Designing a minibinder against AmmeMemoRadiSam system protein A

The target is AmmeMemoRadiSam system protein A from Pseudomonadota.

Target sequence: MLDTKQGTTLLHLARAAIAKELGFLSNDFPRTDWLEEPGATFVTLTLHGQLRGCIGSLEAYRPLIDDVQHNAVAAAFQDPRFDPLSKAEFAEVRVDVSLLSKPEAIQFASEQDALAQLHPGTDGVIIEYGRHRATYLPQVWAQLQQPQVFLNHLKNKAGLPEDFWSEEVKLSRYTVSKWSEQEQ

Starting binder sequence: QSFTREEKEEIMDIMENKVPEYDINDPKFFDRIGGSEKQVELFKRMLEANGGNHRELYKFLKRELQ

Predicted complex (target, then binder):
Amino acid sequence: MLDTKQGTTLLHLARAAIAKELGFLSNDFPRTDWLEEPGATFVTLTLHGQLRGCIGSLEAYRPLIDDVQHNAVAAAFQDPRFDPLSKAEFAEVRVDVSLLSKPEAIQFASEQDALAQLHPGTDGVIIEYGRHRATYLPQVWAQLQQPQVFLNHLKNKAGLPEDFWSEEVKLSRYTVSKWSEQEQ
Amino acid sequence: QSFTREEKEEIMDIMENKVPEYDINDPKFFDRIGGSEKQVELFKRMLEANGGNHRELYKFLKRELQ
Repeated sequence: MLDTKQGTTLLHLARAAIAKELGFLSNDFPRTDWLEEPGATFVTLTLHGQLRGCIGSLEAYRPLIDDVQHNAVAAAFQDPRFDPLSKAEFAEVRVDVSLLSKPEAIQFASEQDALAQLHPGTDGVIIEYGRHRATYLPQVWAQLQQPQVFLNHLKNKAGLPEDFWSEEVKLSRYTVSKWSEQEQ
Repeated sequence: QSFTREEKEEIMDIMENKVPEYDINDPKFFDRIGGSEKQVELFKRMLEANGGNHRELYKFLKRELQ
């Protein structure tokens, strides 16, 4: 688990990557050992308390330093729900970085057994069945508090019927560490 | 190009449900975006009809499904 100083570094990397794309001078960051480890992040931008962009990785397939910088740029300029971030907006936007832990497979004998192993409020959950794949971040528990309801909606997000079940379903759980820039 | 309302709704649901996981620079993007080969092919055709631009596709769908 990364500490507060490392979380602050991730926030700086995200903001610097956006600043660079806008044409501002930005600092180079040393690629330390922990930044070279594979990592999966989500970068969230908020403006005046509202979502302004959010892009992330579901899998840790590249170094953490590259993943957070890529996702920051994508959140700012490539989120199809929003126009590319302007220089004026950059001055006011707040950056959050979320880091996913390595997902751990849930071993289960039945759907009920799997549900009993979920930790509402704590677990991010990945469902996989053939090409059907989706995840919910832990924050989704706030709206979907009961494990069966949570899993049924996750099935729908993956393109499966909400009452679908098969022994071939794979479930994984992970946790999320989140760091936020201080309010201005 | 002509798309049915059902086709437009299907792609809009994909776009709405996959954001923020929507990373267009992911080399596996199309492997992850739809639940079936039919959905992926439909997505690609609709994207091409909008100049390959994901934001223009999203705007198109918002207009068409109002």

All structures and binding outcomes here are computed predictions, not measurements.

1. What does changing F to L at position 43 and E to A at position 56 do to the binder's predicted affinity? Prediction: it raises it. Neither position, in helices 3 and 4 respectively, touches the target steadily before or after. Elsewhere, binder R55 gains a hydrogen bond to the backbone of target D79, and binder K59 gains a salt bridge to target D83. The benefit may be indirect, through how helix 4 settles. Both replacements enter the running best.

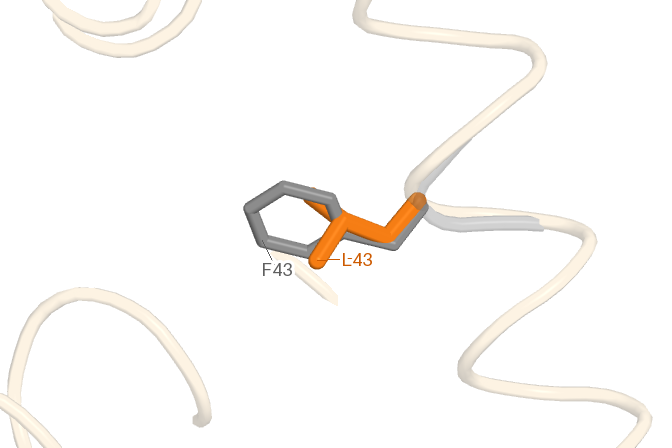
F to L at position 43, with the old binder overlaid on the new pose, the old side chain gray and the new orange; target residues, blue in close-ups, are too distant to appear. Here and below, any dashes link polar atoms that lie close in one sampled model; the discussion ignores those that don't recur across predictions.

2. Does the mutant with Y to I at position 22 and R to A at position 32 gain or lose affinity? Prediction: it loses a great deal, and the running best stands. Binder Y22, in a loop, lies against target P80, while binder R32 in helix 2 forms a salt bridge with target E59 and touches target Y61. The mutant cannot be placed reliably, perhaps because it gives up both an aromatic surface and a charge pair.

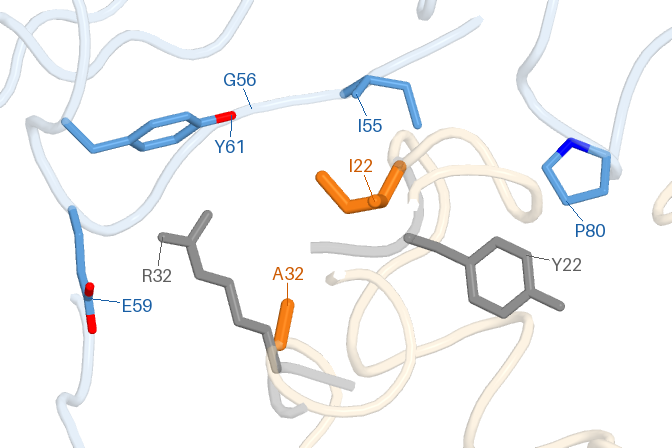
Y to I at position 22 and R to A at position 32, overlaid on the earlier pose with target E59, Y61 and P80.

3. What binding outcome is expected from V to M at position 19 and Y to L at position 58? Prediction: likely much impaired relative to the running best. Binder V19 in helix 1 touches target C54 and R81, and binder Y58 in helix 4 rests on target P80 and R81. No dependable pose emerges. Methionine may be too long here, and leucine lacks a flat ring to lay against proline and arginine.

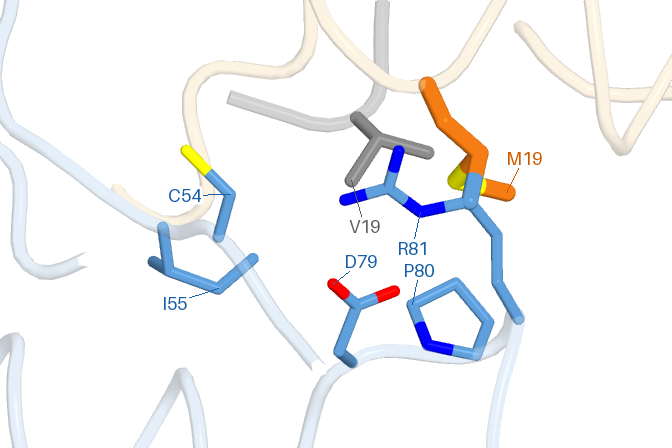
V to M at position 19, with target C54, P80 and R81.

4. What's the binding verdict on K to I at position 18 and K to R at position 59? Prediction: unfavorable, with far weaker binding. Binder K18 in helix 1 sits near the like charge of target K157, and binder K59 in helix 4 pairs with target D83. Removing a repulsion while keeping the other positive charge sounds harmless, yet the mutant's placement becomes uncertain. The contacts do not explain this.

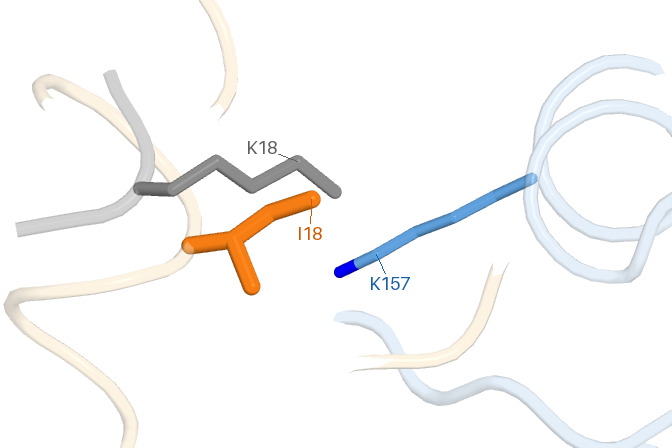
K to I at position 18, beside target K157.

5. What do N to K at position 25 and R to M at position 55 do to affinity? Prediction: they reduce it sharply, leaving no trustworthy pose. Binder loop residue N25 touches target H70 and hydrogen-bonds to target Q78. Binder R55 in helix 4 hydrogen-bonds to the backbone of target F77, D79 and F82 and lies along target F82, D83 and P84. Methionine's side chain cannot donate those bonds, and lysine may overreach the site that asparagine fits.

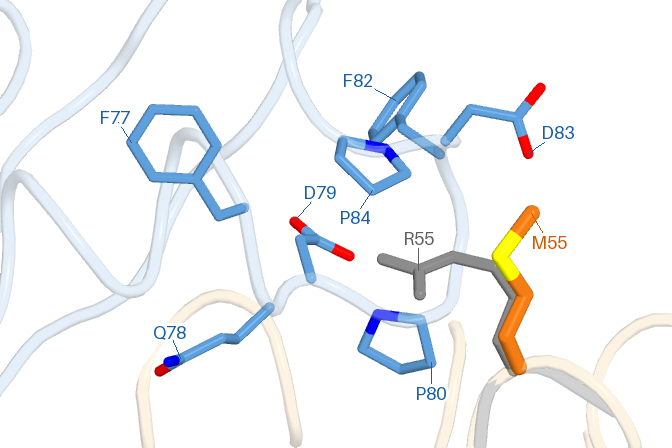
R to M at position 55, overlaid on the earlier pose with target F77, D79 and F82.

6. Is affinity gained or lost with P to S at position 20 and Y to F at position 58? Prediction: it is lost. Binder position 20, in helix 1, keeps its backbone hydrogen bond with target G56 but trades contact with target F42 for C54. Binder F58 still meets target P80 and R81. Binder V19 gains target P80, while binder D23, I24 and N25 lose their packing against target I55, Q78 and H70, respectively. Proline's rigidity may help position that loop, although the missing tyrosine hydroxyl could also matter.

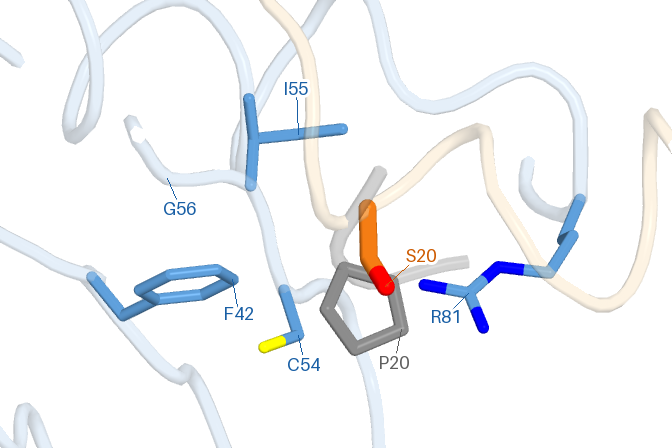
P to S at position 20, with target F42, C54 and G56.

7. How should P to I at position 20 with N to Y at position 25 compare with the running best? Prediction: binding is likely to be severely impaired. Binder P20 meets target F42 and G56, and binder N25 meets target H70 and Q78, but the mutant has no well-defined placement. Isoleucine lifts proline's backbone constraint, and tyrosine may be too bulky to reproduce asparagine's hydrogen bond.

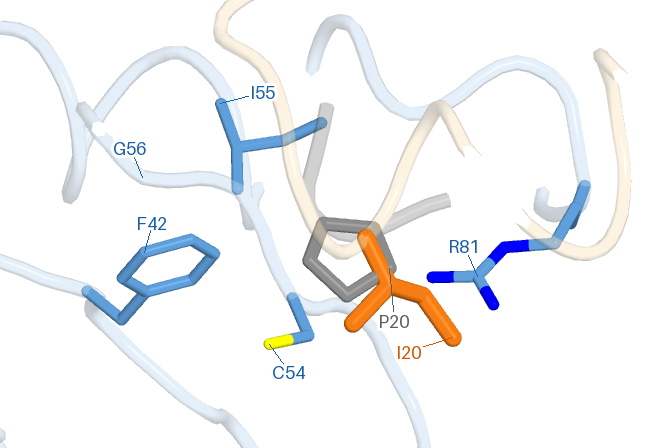
P to I at position 20, with target F42, G56 and R81.

8. What's the verdict on R to Y at position 32 and Y to F at position 58? Prediction: unfavorable, with much weaker binding and an uncertain pose. Tyrosine cannot replace the salt bridge from binder R32 to target E59. Binder F58 preserves the contacts with target P80 and R81 in mutant 6, so suspicion falls on position 32, though neither replacement is tested alone.

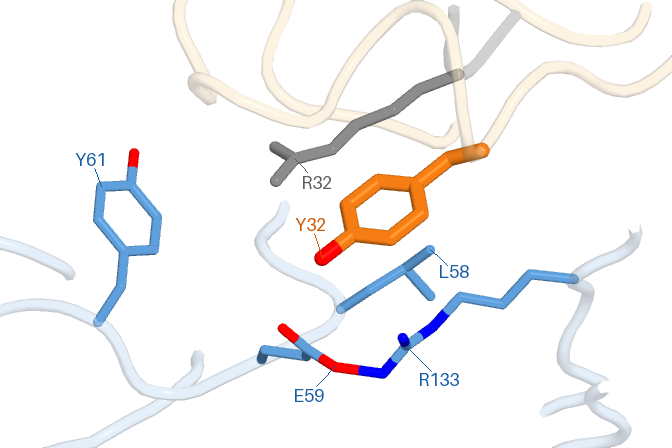
R to Y at position 32, with target E59 and Y61.

9. What happens to affinity with N to L at position 25 and R to K at position 55? Prediction: it falls steeply, and no reliable arrangement is found. Leucine cannot make binder N25's hydrogen bond to target Q78. Lysine keeps binder R55's charge but lacks its broad guanidinium group, suggesting that the backbone of target F77, D79 and F82 may need well-spaced hydrogen-bond donors.

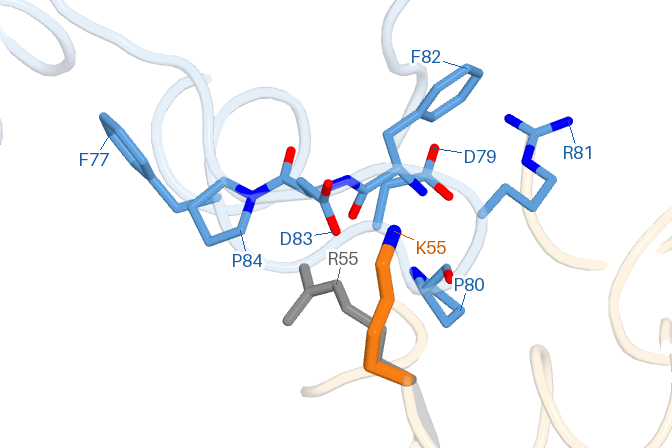
R to K at position 55, overlaid on the earlier pose with target F77, D79 and F82.

10. Does the mutant with N to F at position 25 and Y to L at position 58 gain or lose affinity? Prediction: it loses heavily. The binder gives up both the amide that bonds to target Q78 and the ring that covers target P80 and R81. Its placement is too uncertain to read new contacts, but hydrophobicity alone seems a poor substitute.

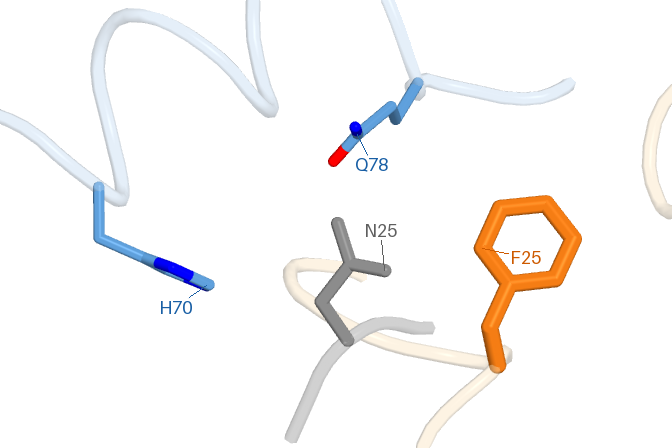
N to F at position 25, overlaid on the earlier pose with target H70 and Q78.

11. What is expected of V to E at position 19 and N to T at position 25? Prediction: binding is likely far poorer than in the running best, with no convincing pose. Glutamate might seem suited to target R81, but it puts a charge where binder V19 makes nonpolar contact with target C54. Threonine stays polar, yet may not reach target Q78 as binder N25 does.

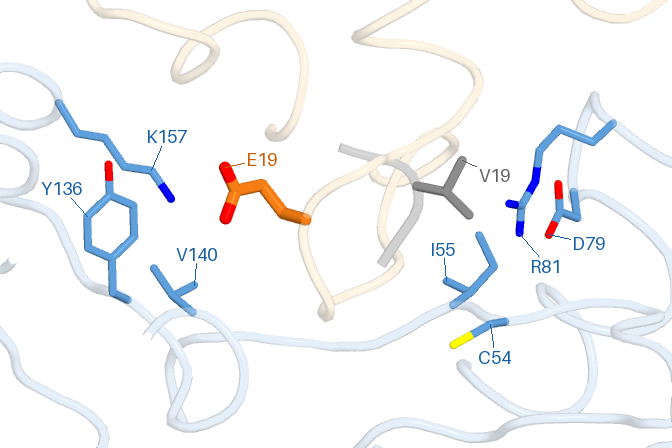
V to E at position 19, overlaid on the earlier pose with target C54, D79 and R81.

12. What's the binding verdict on E to S at position 21 and R to E at position 32? Prediction: strongly unfavorable, with the pose unresolved. Binder E21 in helix 1 touches target L58 and forms a salt bridge with target K157, which serine cannot do. Reversing binder R32's charge could turn attraction to target E59 into repulsion. Lost charge complementarity is a plausible cause.

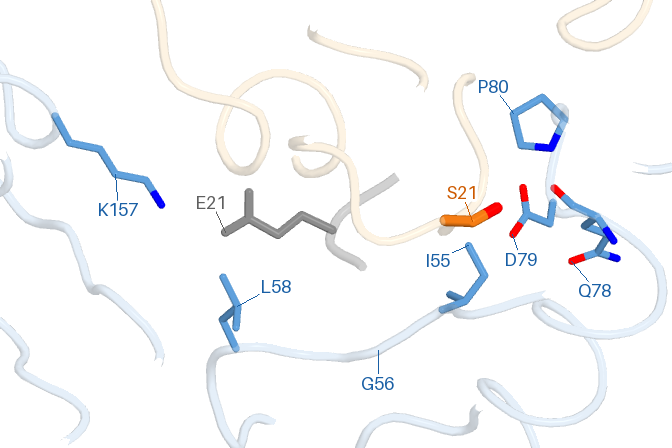
E to S at position 21, overlaid on the earlier pose with target L58 and K157.

13. What do M to I at position 15 and R to Y at position 55 do to affinity? Prediction: they reduce it greatly, and the mutant cannot be positioned with confidence. Binder M15 in helix 1 leans on target P80, which the shorter, branched isoleucine may reach less easily. Tyrosine probably cannot reproduce binder R55's hydrogen bonds to the target backbone.

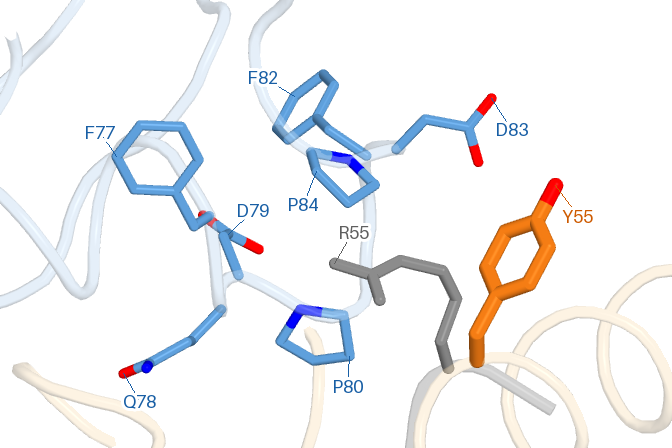
R to Y at position 55, overlaid on the earlier pose with target F77, D79 and F82.

14. Is affinity gained or lost with N to S at position 53 and H to F at position 54? Prediction: it is gained, by a wide margin. Binder loop position 53 makes no lasting target contact either way. In helix 4, binder H54 only grazes target P80, whereas F54 sits against it. Binder P20 shifts from target F42 to R81, binder Y22 shifts from target P80 to L58, binder E21 gains target F42, and binder V19 leaves target R81. A nonpolar ring against proline plausibly explains the gain, though the replacements are not tested separately. Both join the running best.

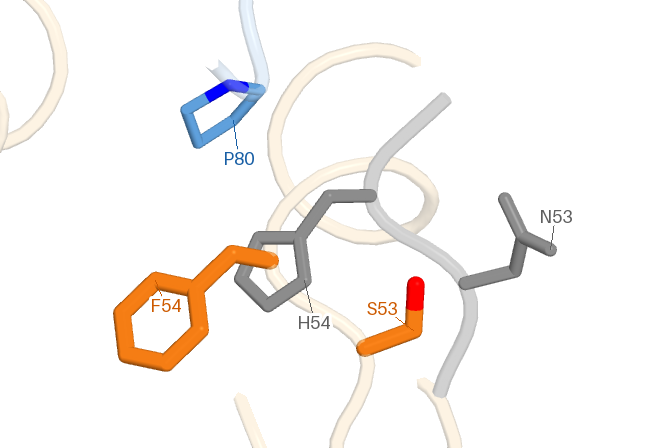
H to F at position 54 and N to S at position 53, with target P80.

15. What binding outcome is expected from P to A at position 20 and D to A at position 23? Prediction: likely much impaired, so the running best stands. Binder A20 keeps the backbone bond with target G56 but loses target R81. Binder loop residue D23 touches and hydrogen-bonds to target H70, whereas A23 only brushes target I55, G56 and N71. Binder V19 gains target P80, but hydrogen bonds from binder N17, K18 and G35 to target K157, R133 and R131, respectively, disappear, suggesting that the disturbance spreads across the interface.

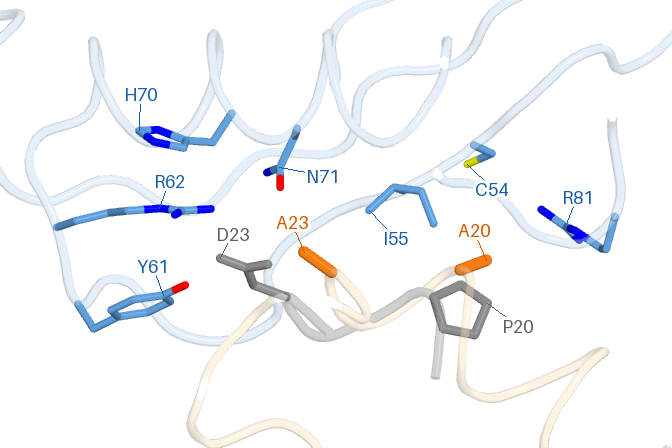
P to A at position 20 and D to A at position 23, with target I55, H70, N71 and R81.

The overall best is mutant 14, predicted to bind far better than the start, with a confidently modelled interface. It carries F to L at position 43, N to S at position 53, H to F at position 54 and E to A at position 56.

Final binder sequence: QSFTREEKEEIMDIMENKVPEYDINDPKFFDRIGGSEKQVELLKRMLEANGGSFRALYKFLKRELQ

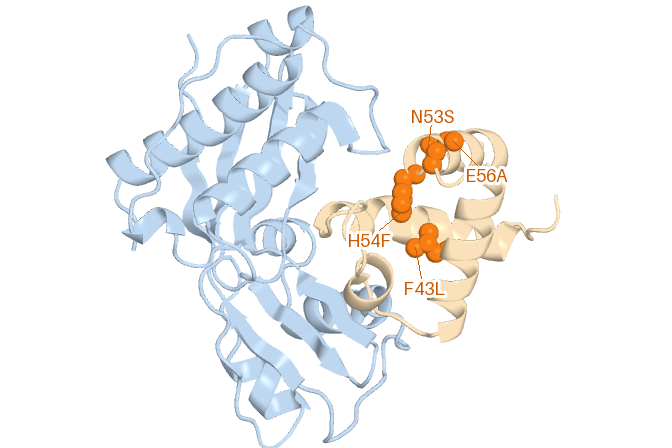
The final complex, with the target pale blue, the binder pale orange and side chains that differ from the start as orange spheres.

What does this target want from a binder? Because replacements come in pairs, individual preferences are inferences. The predictions favor nonpolar cover for target P80, supplied by binder M15 and the aromatic F54 and Y58. Nearby, they favor arginine at binder position 55 for the backbone of target F77, D79 and F82, and lysine at position 59 for target D83.

Around the end of helix 1, the predictions favor a rigid binder P20 at target G56 and R81, an acidic binder E21 for target K157, and compact hydrogen-bonding side chains, binder D23 and N25, for target H70 and Q78. Binder V19 and R32 are also worth keeping: every mutant that replaces either fares far worse, although neither makes a steady contact in the final interface.

The predictions argue against stripping these polar groups, enlarging binder N25, or assuming that lysine and arginine are interchangeable. They favor keeping the established contacts and making replacements at positions that touch the target lightly or not at all.